The target is a DUF982 domain-containing protein from Rhizobium.

Target sequence: MIQQNRAGFEPLVLVVPGEQTYRRVASLRQAAEALLIAWPSDDGEEYMDAVKTCFDAMQGKLTAVEARAAFVRAAVEAGLPIIAMVASAGEIDSRGPERRFRR

Starting binder sequence: MKEKEMSLIDILILFIEKYYRFQKRKFKKEYGLSDSVIKEMDRIMEDFVRKLRKASEEGKEEEFLRQLRRYEIIDFINLMEKLFKEVIKKEQ

In silico complex, binder last:
Amino acid sequence: MIQQNRAGFEPLVLVVPGEQTYRRVASLRQAAEALLIAWPSDDGEEYMDAVKTCFDAMQGKLTAVEARAAFVRAAVEAGLPIIAMVASAGEIDSRGPERRFRR
Amino acid sequence: MKEKEMSLIDILILFIEKYYRFQKRKFKKEYGLSDSVIKEMDRIMEDFVRKLRKASEEGKEEEFLRQLRRYEIIDFINLMEKLFKEVIKKEQ
């Protein structure tokens, strides 16, 4: 149950208000396509970081987790709402302490 | 949902074009680049992109990607940025 490998791209839904549409983003490729096709502008610093980071991750130079984080930052920068998708019935409820205060 | 996904080279081309445009605009503002420098950089990038598109259209993506892997595509973009800075220094 532990994330021993870099987990895949955890799904999210990108909301595009101007188009009244939703884009499911569940892979590095879908994230890259959303950045290239659906973004409202292409001059943000977080946007460019996400573009580069997603491409690096698709080449195996970075993890999907890192690319997803960059994608989320780019969406926040652009004002695009993101909805994290939760695994349905199989939801893992480990609200376990993420804090490392054992030491 | 069609599996009508862009090819890896198509994605690379769009990434390169967006990244180049962003860096070019940034450097134009920071260094006041001459039109001749910009034109030359644009020509080099357009030629590179044209070669990528041709490889994609001819079904030689794997071969061309193998070549780009030698240059490590992100390193290519970083190299362009570095060369751009060197051209700026020489013009100054």
């Amino acid at each position: 149950m532990i994330q021993q490998n870099r987990a895949g791209f955890e799904p999210l839904v990108l909301v595009v208000p101007g188009e009244q549409t939703y884009r499911r983003v569940a892979s590095l490729r879908q994230a890259a396509e959303a950045l290239l096709i659906a973004w409202p502008s292409d001059d943000g610093e977080e946007y460019m970081d996400a573009v580069k980071t997603c491409f690096d991750a698709m080449q195996g130079k970075l993890t999907a987790v890192e690319a997803r984080a960059a994608f989320v930052r780019a969406a926040v920068e652009a004002g695009l709402p993101i909805i994290a998708m939760v695994a349905s019935a199989g939801e893992i409820d480990s609200r376990g302490p993420e804090r490392r205060f054992r030491r | 949902m069609k599996e009508k996904e862009m090819s890896l080279i198509d994605i690379l081309i769009l990434f390169i074009e967006k990244y180049y445009r962003f860096q070019k605009r940034k450097f134009k503002k920071e260094y006041g680049l001459s039109d001749s420098v910009i034109k030359e950089m644009d020509r080099i990038m357009e030629d590179f992109v044209r070669k990528l598109r041709k490889a994609s259209e001819e079904g030689k993506e794997e071969e061309f990607l193998r070549q780009l892997r030698r240059y490590e595509i992100i390193d290519f973009i970083n190299l362009m940025e570095k060369l751009f800075k060197e051209v700026i220094k020489k013009e100054q």

Every structure and outcome here is a computed prediction, and none has been confirmed by experiment.

## Arg25 to asparagine

Is R25N predicted to improve or worsen binding to the target? Neither; it looks neutral. Arg25, in the binder's first helix, only grazes the target's loop residues Asp42 and Asp43, and asparagine makes no lasting contact. The positive charge seems to contribute little here, and the starting design is kept.

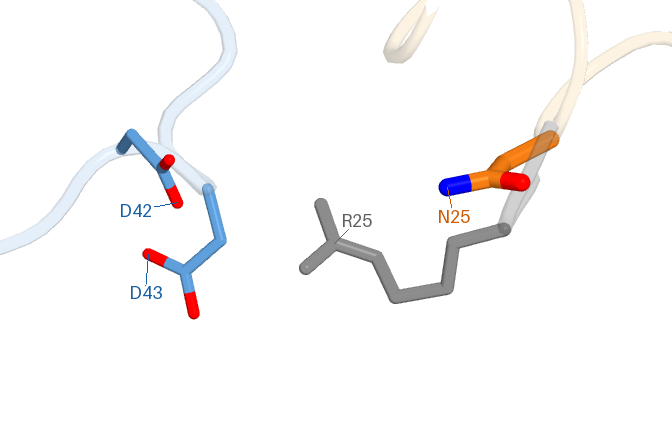
R25N near the target's Asp42 and Asp43, with the old side chain in gray, the new one in orange and target residues in blue. Each close-up shows one of several predicted models, with close polar atoms joined by dashes; a bond that most other predictions lack is treated as absent in the text.

## Glu72 to serine

If E72S went into the binder, would the modelled complex be more or less stable? About equally stable. Glu72, in a binder loop, forms a salt bridge with the target's Lys61, whereas serine only brushes Lys61 and Asp56. Backbone hydrogen bonds appear from binder Arg69 to target Lys61 and from binder Ile73 to target Asp56, perhaps making up for the lost bridge. The mutation is not adopted here.

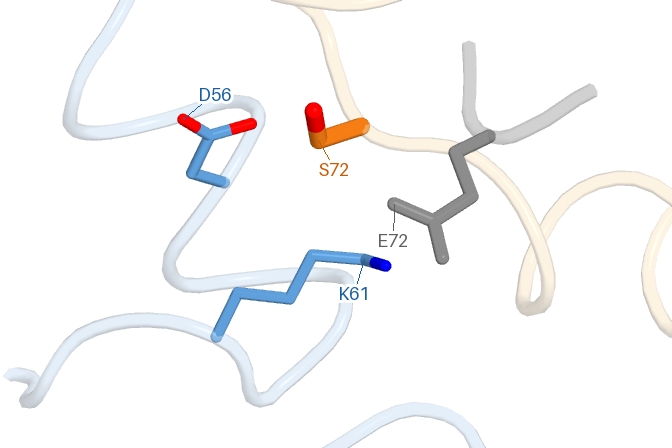
E72S with the target's Asp56 and Lys61.

## Arg21 to isoleucine

Might the R21I variant be expected to bind more poorly? No; binding should be similar. Arg21, in the first helix, has only a faint contact with the target's Asp42, and isoleucine has no steady partner. There is apparently little to lose, and the starting design stays.

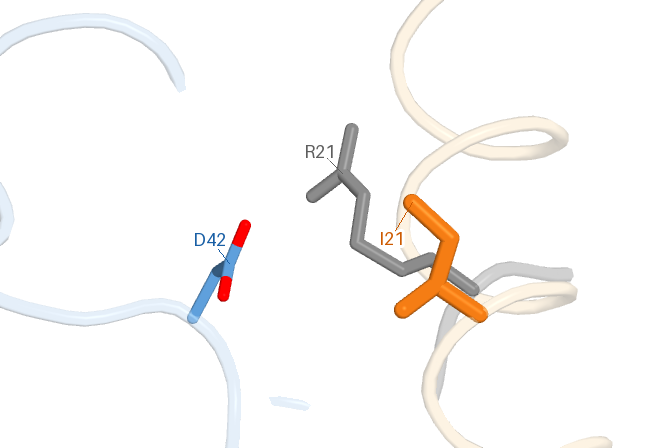
R21I beside the target's Asp42.

## Leu12 to tyrosine

Does L12Y help or harm predicted binding? Neither, really. Leucine and tyrosine both rest against the target's Phe55 from the first helix, so the site seems to have room for a ring. Elsewhere, binder Met6 gains contact with target Ile37, while binder Phe15 loses target Ala32 and Leu36. Leu12 is retained.

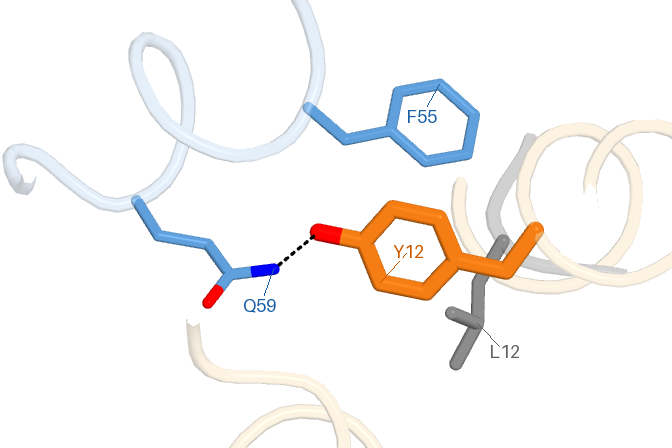
L12Y with the target's Phe55 and Gln59.

## Ile73 to leucine

Does I73L reduce predicted binding? No, binding holds. Ile73, in the binder's fourth helix, lies against the target's Phe55, and leucine does not maintain that contact. It is probably a minor one in the starting design, which remains the best so far.

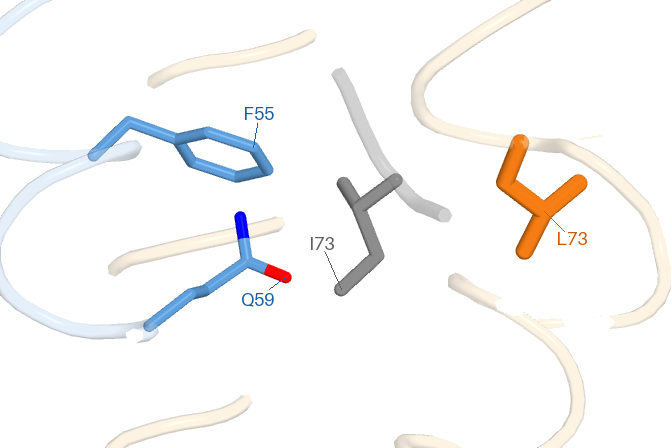
I73L near the target's Phe55 and Gln59.

## Glu72 to isoleucine

Would the E72I variant be preferred over the best design so far? No, the starting design is predicted to bind better. The variant yields no reliable placement on the target, so its contacts cannot be read. Isoleucine cannot form the salt bridge to the target's Lys61, but neither can serine, which is tolerated. A likelier problem is that a branched, hydrophobic side chain suits this loop poorly.

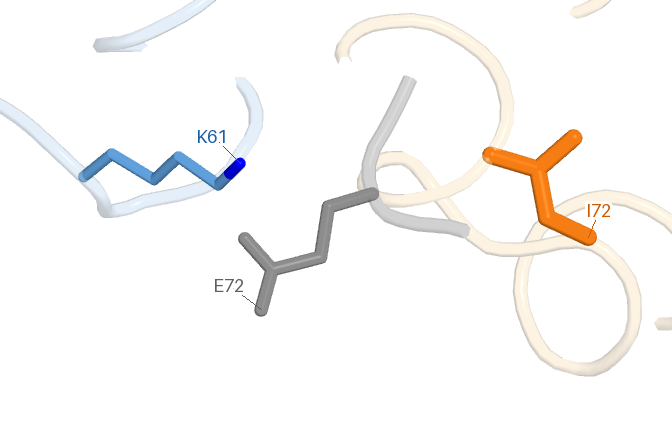
E72I near the target's Lys61, with the variant laid onto the earlier design's pose.

## Phe15 to aspartate

Can you tell me whether F15D improves or worsens predicted binding? It worsens it greatly. From the first helix, Phe15 sits in a hydrophobic patch formed by the target's Ala32, Leu36, Val51, Cys54 and Phe55. With aspartate, no dependable binding arrangement emerges. Burying a charge there would cost it its surrounding water and offer no partner in return, which probably explains the loss. Phe15 stays.

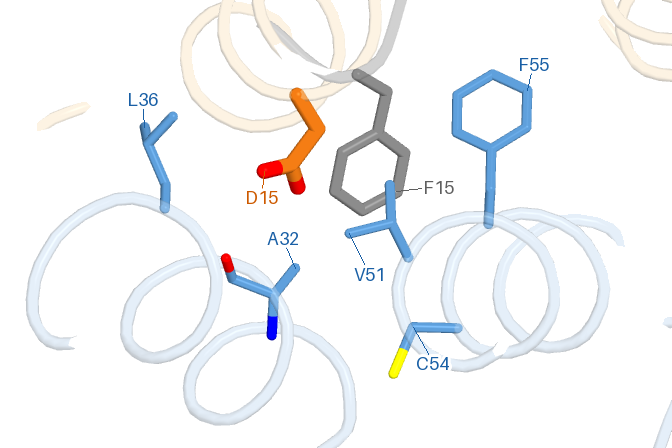
F15D with the target's Ala32, Leu36, Val51, Cys54 and Phe55.

## Lys26 to arginine

With K26R in the binder, would the predicted complex be more or less stable? About as stable as before. Neither side chain holds a steady contact with the target from this spot in the first helix, and the charge is unchanged. The mutation is left out.

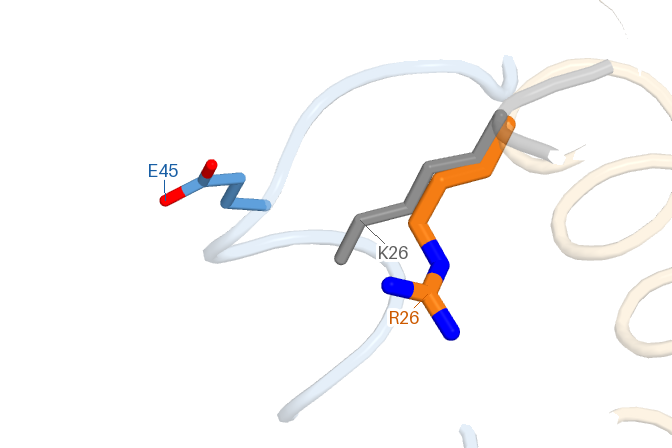
K26R near the target's Glu45.

## Ile74 to tyrosine

Should we expect the I74Y variant to bind more poorly? No; predicted binding is much the same. Ile74, in the fourth helix, packs against the target's Lys52 and Phe55, while tyrosine leans on Lys61 instead. The exchange appears to be an even one, and isoleucine is kept.

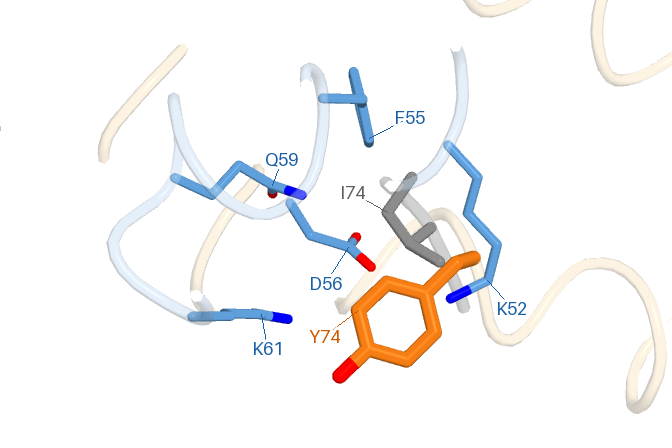
I74Y with the target's Lys52, Phe55, Asp56, Gln59 and Lys61.

## Lys18 to leucine

Tell me plainly, does K18L help or harm in the prediction? It harms binding. Lys18, in the first helix, lies along the target's Leu36 and Tyr47 and forms a salt bridge with Asp42. The leucine variant cannot be placed with confidence. The site may need a long side chain with a nonpolar stem and a charged tip, and leucine offers only the nonpolar part. The starting design stands.

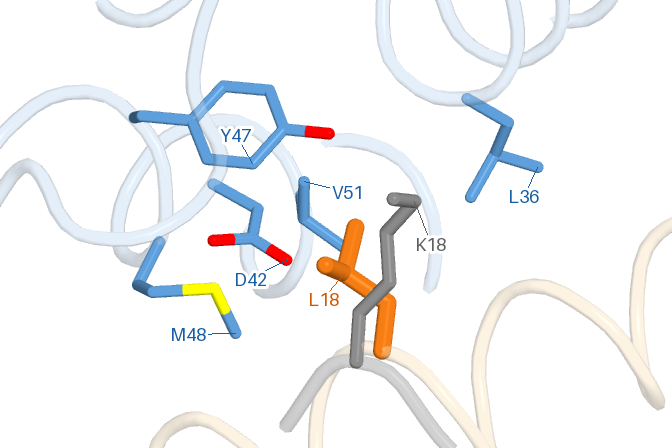
K18L with the target's Leu36, Asp42, Tyr47, Met48 and Val51.

## Ile9 to tyrosine

Does I9Y reduce modelled binding to the target? No, it increases it. Ile9, early in the first helix, has no regular partner, but the longer tyrosine reaches Ile2 near the target's N-terminus. Binder Met6 also picks up target Leu36. The added nonpolar contact plausibly accounts for the gain, and this variant becomes the best design so far.

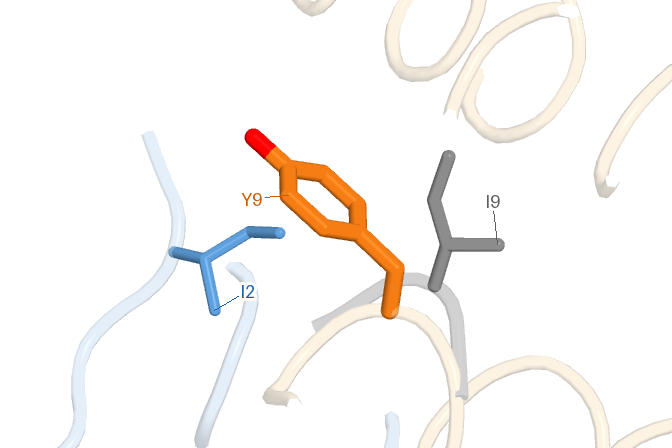
I9Y with the target's Ile2.

## Phe22 to isoleucine

Would adding F22I give a design preferred over the best so far? No, the design with Phe22 is expected to bind better. This first-helix ring lies against the target's Asp43, Glu45 and Met48. Isoleucine keeps Met48 but otherwise shifts to Asp42 and Tyr47. Binder Met6 and Ile11 both lose target Leu36, and a salt bridge from binder Lys26 to target Glu45 gives way to one from binder Arg25 to target Asp42. A broad ring may cover this surface better, and Phe22 is retained.

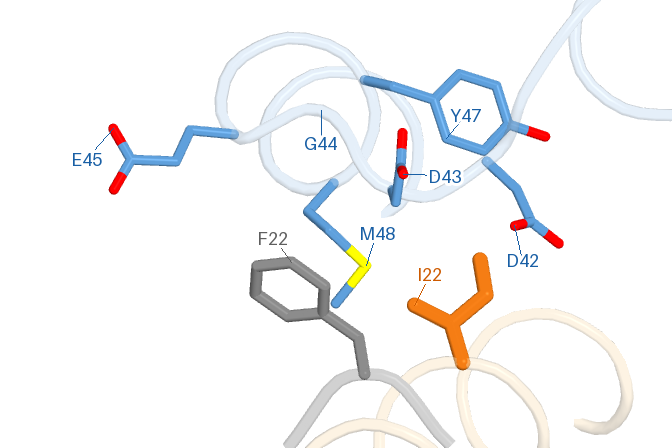
F22I with the target's Asp42, Asp43, Gly44, Glu45, Tyr47 and Met48.

## Tyr19 to leucine

Is Y19L expected to improve or worsen binding? Neither; it appears neutral. Tyr19, in the first helix, touches the target's Met48 and Lys52, and leucine touches Val51 and Lys52, so either seems to supply enough nonpolar surface. The bridge from binder Lys26 to target Glu45 is lost without evident cost. The I9Y design remains the best so far.

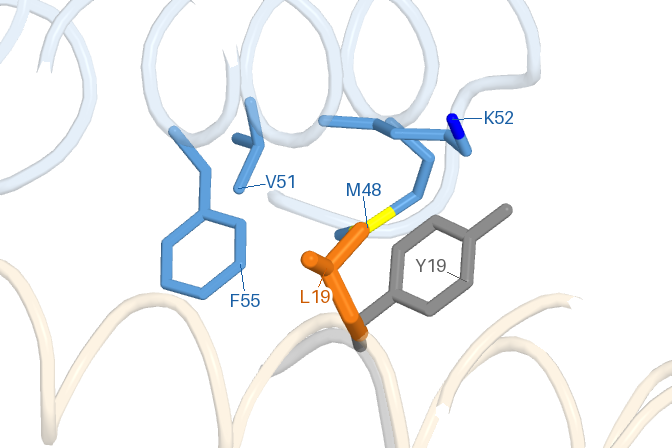
Y19L with the target's Met48, Val51, Lys52 and Phe55.

## Phe15 to leucine

If F15L went into the binder, would the computed complex be more or less stable? More stable. Leucine keeps the target's Ala32, Leu36, Val51 and Phe55 while giving up the ring's contacts with Leu35 and Cys54. Binder Ile73 regains target Phe55, and binder Arg25 hydrogen-bonds to the backbone of target Asp42.

Taken with the aspartate result, this suggests that the patch needs a hydrophobic residue, and that a smaller one may let the helix settle more comfortably. F15L is carried forward with I9Y.

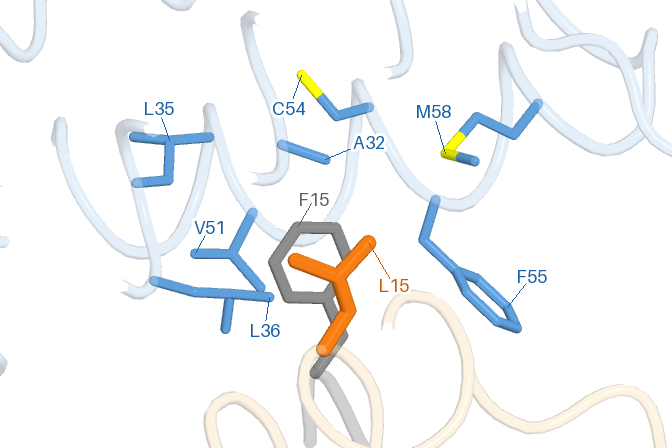
F15L with the target's Ala32, Leu35, Leu36, Val51, Cys54, Phe55 and Met58.

## Positions 18, 19, 69 and 72

Might a variant combining K18R, Y19L, R69S and E72S be expected to bind more poorly? No; it should bind better. Arg18 trades lysine's salt bridge with the target's Asp42 for hydrogen bonds to Tyr47 and the backbone of Leu36, and it packs against both. Leu19 keeps the target's Lys52 and adds Met48.

In the third helix, Arg69 only skims the target's Met1, whereas Ser69 makes backbone hydrogen bonds with Gln59 and Lys61. Ser72 gives up the salt bridge to Lys61, and binder Ile73 gains a backbone hydrogen bond to target Asp56, as with E72S alone. Binder Leu12 moves from target Ile2 and Met58 to Gln59, and binder Tyr9 also leaves Ile2.

The new hydrogen bonds may drive the gain, but no single mutation can be credited. Y19L and E72S are each neutral in earlier designs, and the other two are not tested alone. All four are carried forward.

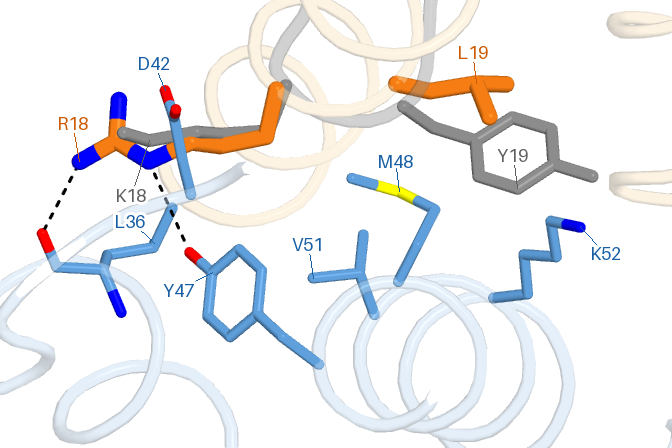
K18R and Y19L with the target's Leu36, Asp42, Tyr47, Met48, Val51 and Lys52.

## Tyr71 to valine

Does Y71V help or harm the binder's predicted grip? It harms it. Tyr71, in a binder loop, only lightly touches the target's Phe55, Gln59 and Lys61, and valine has no stable contact. Such slight contacts hardly explain the drop. However, binder Leu12 and Ser69 both lose target Gln59, so the tyrosine may help hold its neighbors in position. It stays.

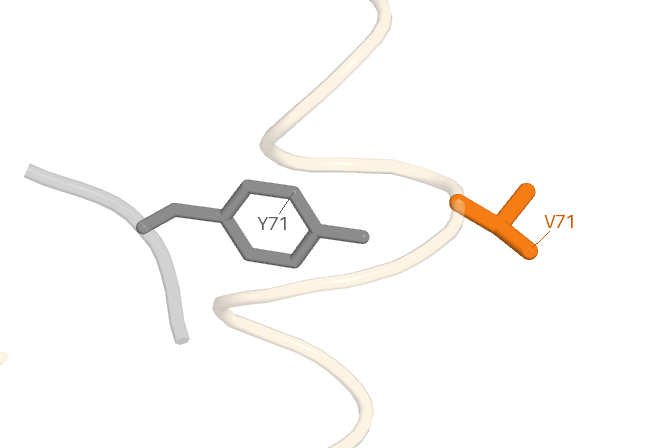
Y71V, with the old binder laid onto the new pose and no target residue close enough to be drawn.

## Leu12 to isoleucine

Is L12I predicted to reduce binding? Yes, it reduces it sharply. Leu12 packs against the target's Phe55 and Gln59, while isoleucine keeps Phe55 but trades Gln59 for Ile2 and Met58. Binder Ser69 loses its backbone hydrogen bonds to target Gln59 and Lys61. Since tyrosine is tolerated here in the starting design, shape may matter more than size: isoleucine branches next to the backbone and could shift how the binder sits. Leucine is kept.

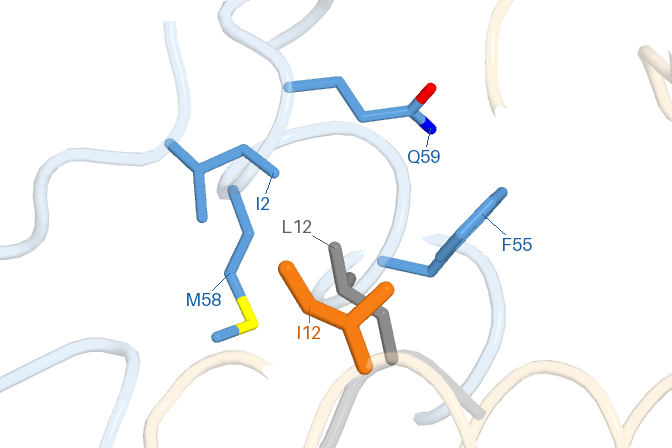
L12I with the target's Ile2, Phe55, Met58 and Gln59.

## Lys26 to arginine in a changed setting

Would K26R now be preferred over the best design so far? No; neither version is predicted to bind better. As in the starting design, lysine and arginine both lack a persistent partner on the target, so the swap probably has little to act on. Lys26 remains.

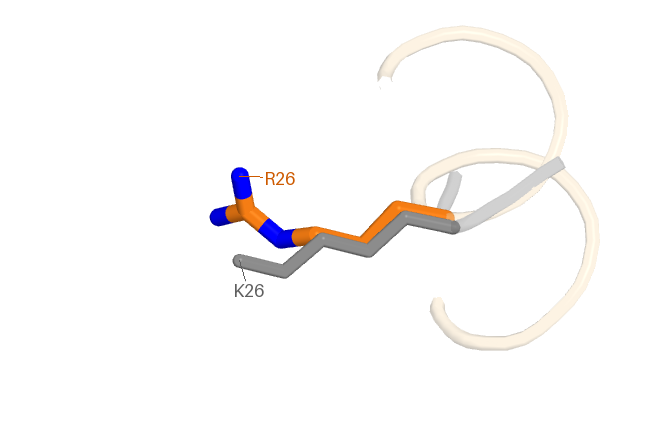
K26R, with no target residue near enough to be drawn.

## Ile74 to aspartate

Can you tell me whether I74D improves or worsens modelled binding? Neither; it looks neutral. By this stage Ile74 no longer contacts the target consistently, and neither does aspartate. Unlike at position 15, the charge presumably stays clear of the hydrophobic interface. The mutation is not kept.

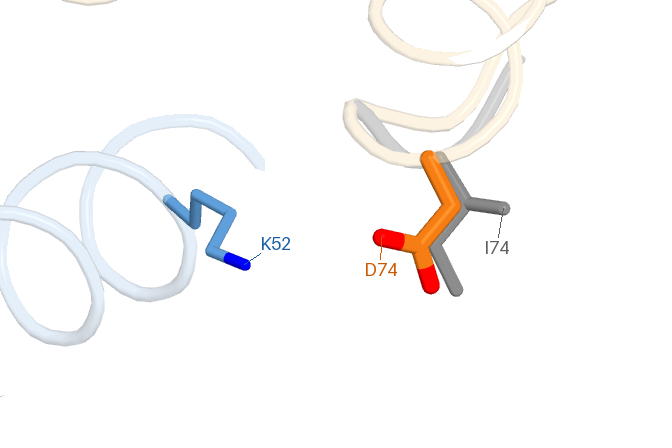
I74D near the target's Lys52.

## The best design overall

The best design carries I9Y, F15L, K18R, Y19L, R69S and E72S. It is predicted to bind far better than the starting design, and its interface is modelled with confidence.

Final binder sequence: MKEKEMSLYDILILLIERLYRFQKRKFKKEYGLSDSVIKEMDRIMEDFVRKLRKASEEGKEEEFLRQLSRYSIIDFINLMEKLFKEVIKKEQ

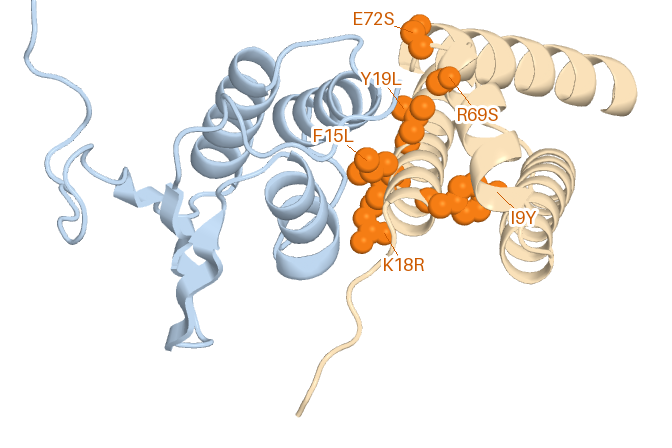
The whole final complex, with the target in pale blue, the binder in pale orange and the side chains that differ from the start as orange spheres.

## What this target wants from a binder

The predictions favor a helix that lays nonpolar side chains across the target's Leu36, Val51, Phe55 and Met58. Binder Leu8, Ile11, Leu12, Leu14, Leu15 and Ile16 form this face. Position 15 does best with leucine, ahead of phenylalanine and far ahead of aspartate. Position 12 favors leucine strongly over isoleucine. Tyrosine at position 9 helps when introduced, although its contact with the target's Ile2 does not last.

Toward the target's acidic loop, the predictions favor a long, positively charged residue at binder position 18 and phenylalanine at 22. Arg18 hydrogen-bonds to target Leu36 and Tyr47, and Phe22 covers target Asp43 and Met48. Binder Arg21 and Arg25 end up forming salt bridges with target Asp42, though each is replaceable in the starting design.

Near the target's Asp56, Gln59 and Lys61, the favored designs make backbone hydrogen bonds through binder positions 69 and 73, with serines at 69 and 72 and tyrosine kept at 71. Positions 19, 26 and 74 tolerate the mutations tried.

Above all, the predictions argue against aspartate at binder position 15 and isoleucine at 12. They also disfavor leucine at 18, isoleucine at 22 or 72, and valine at 71.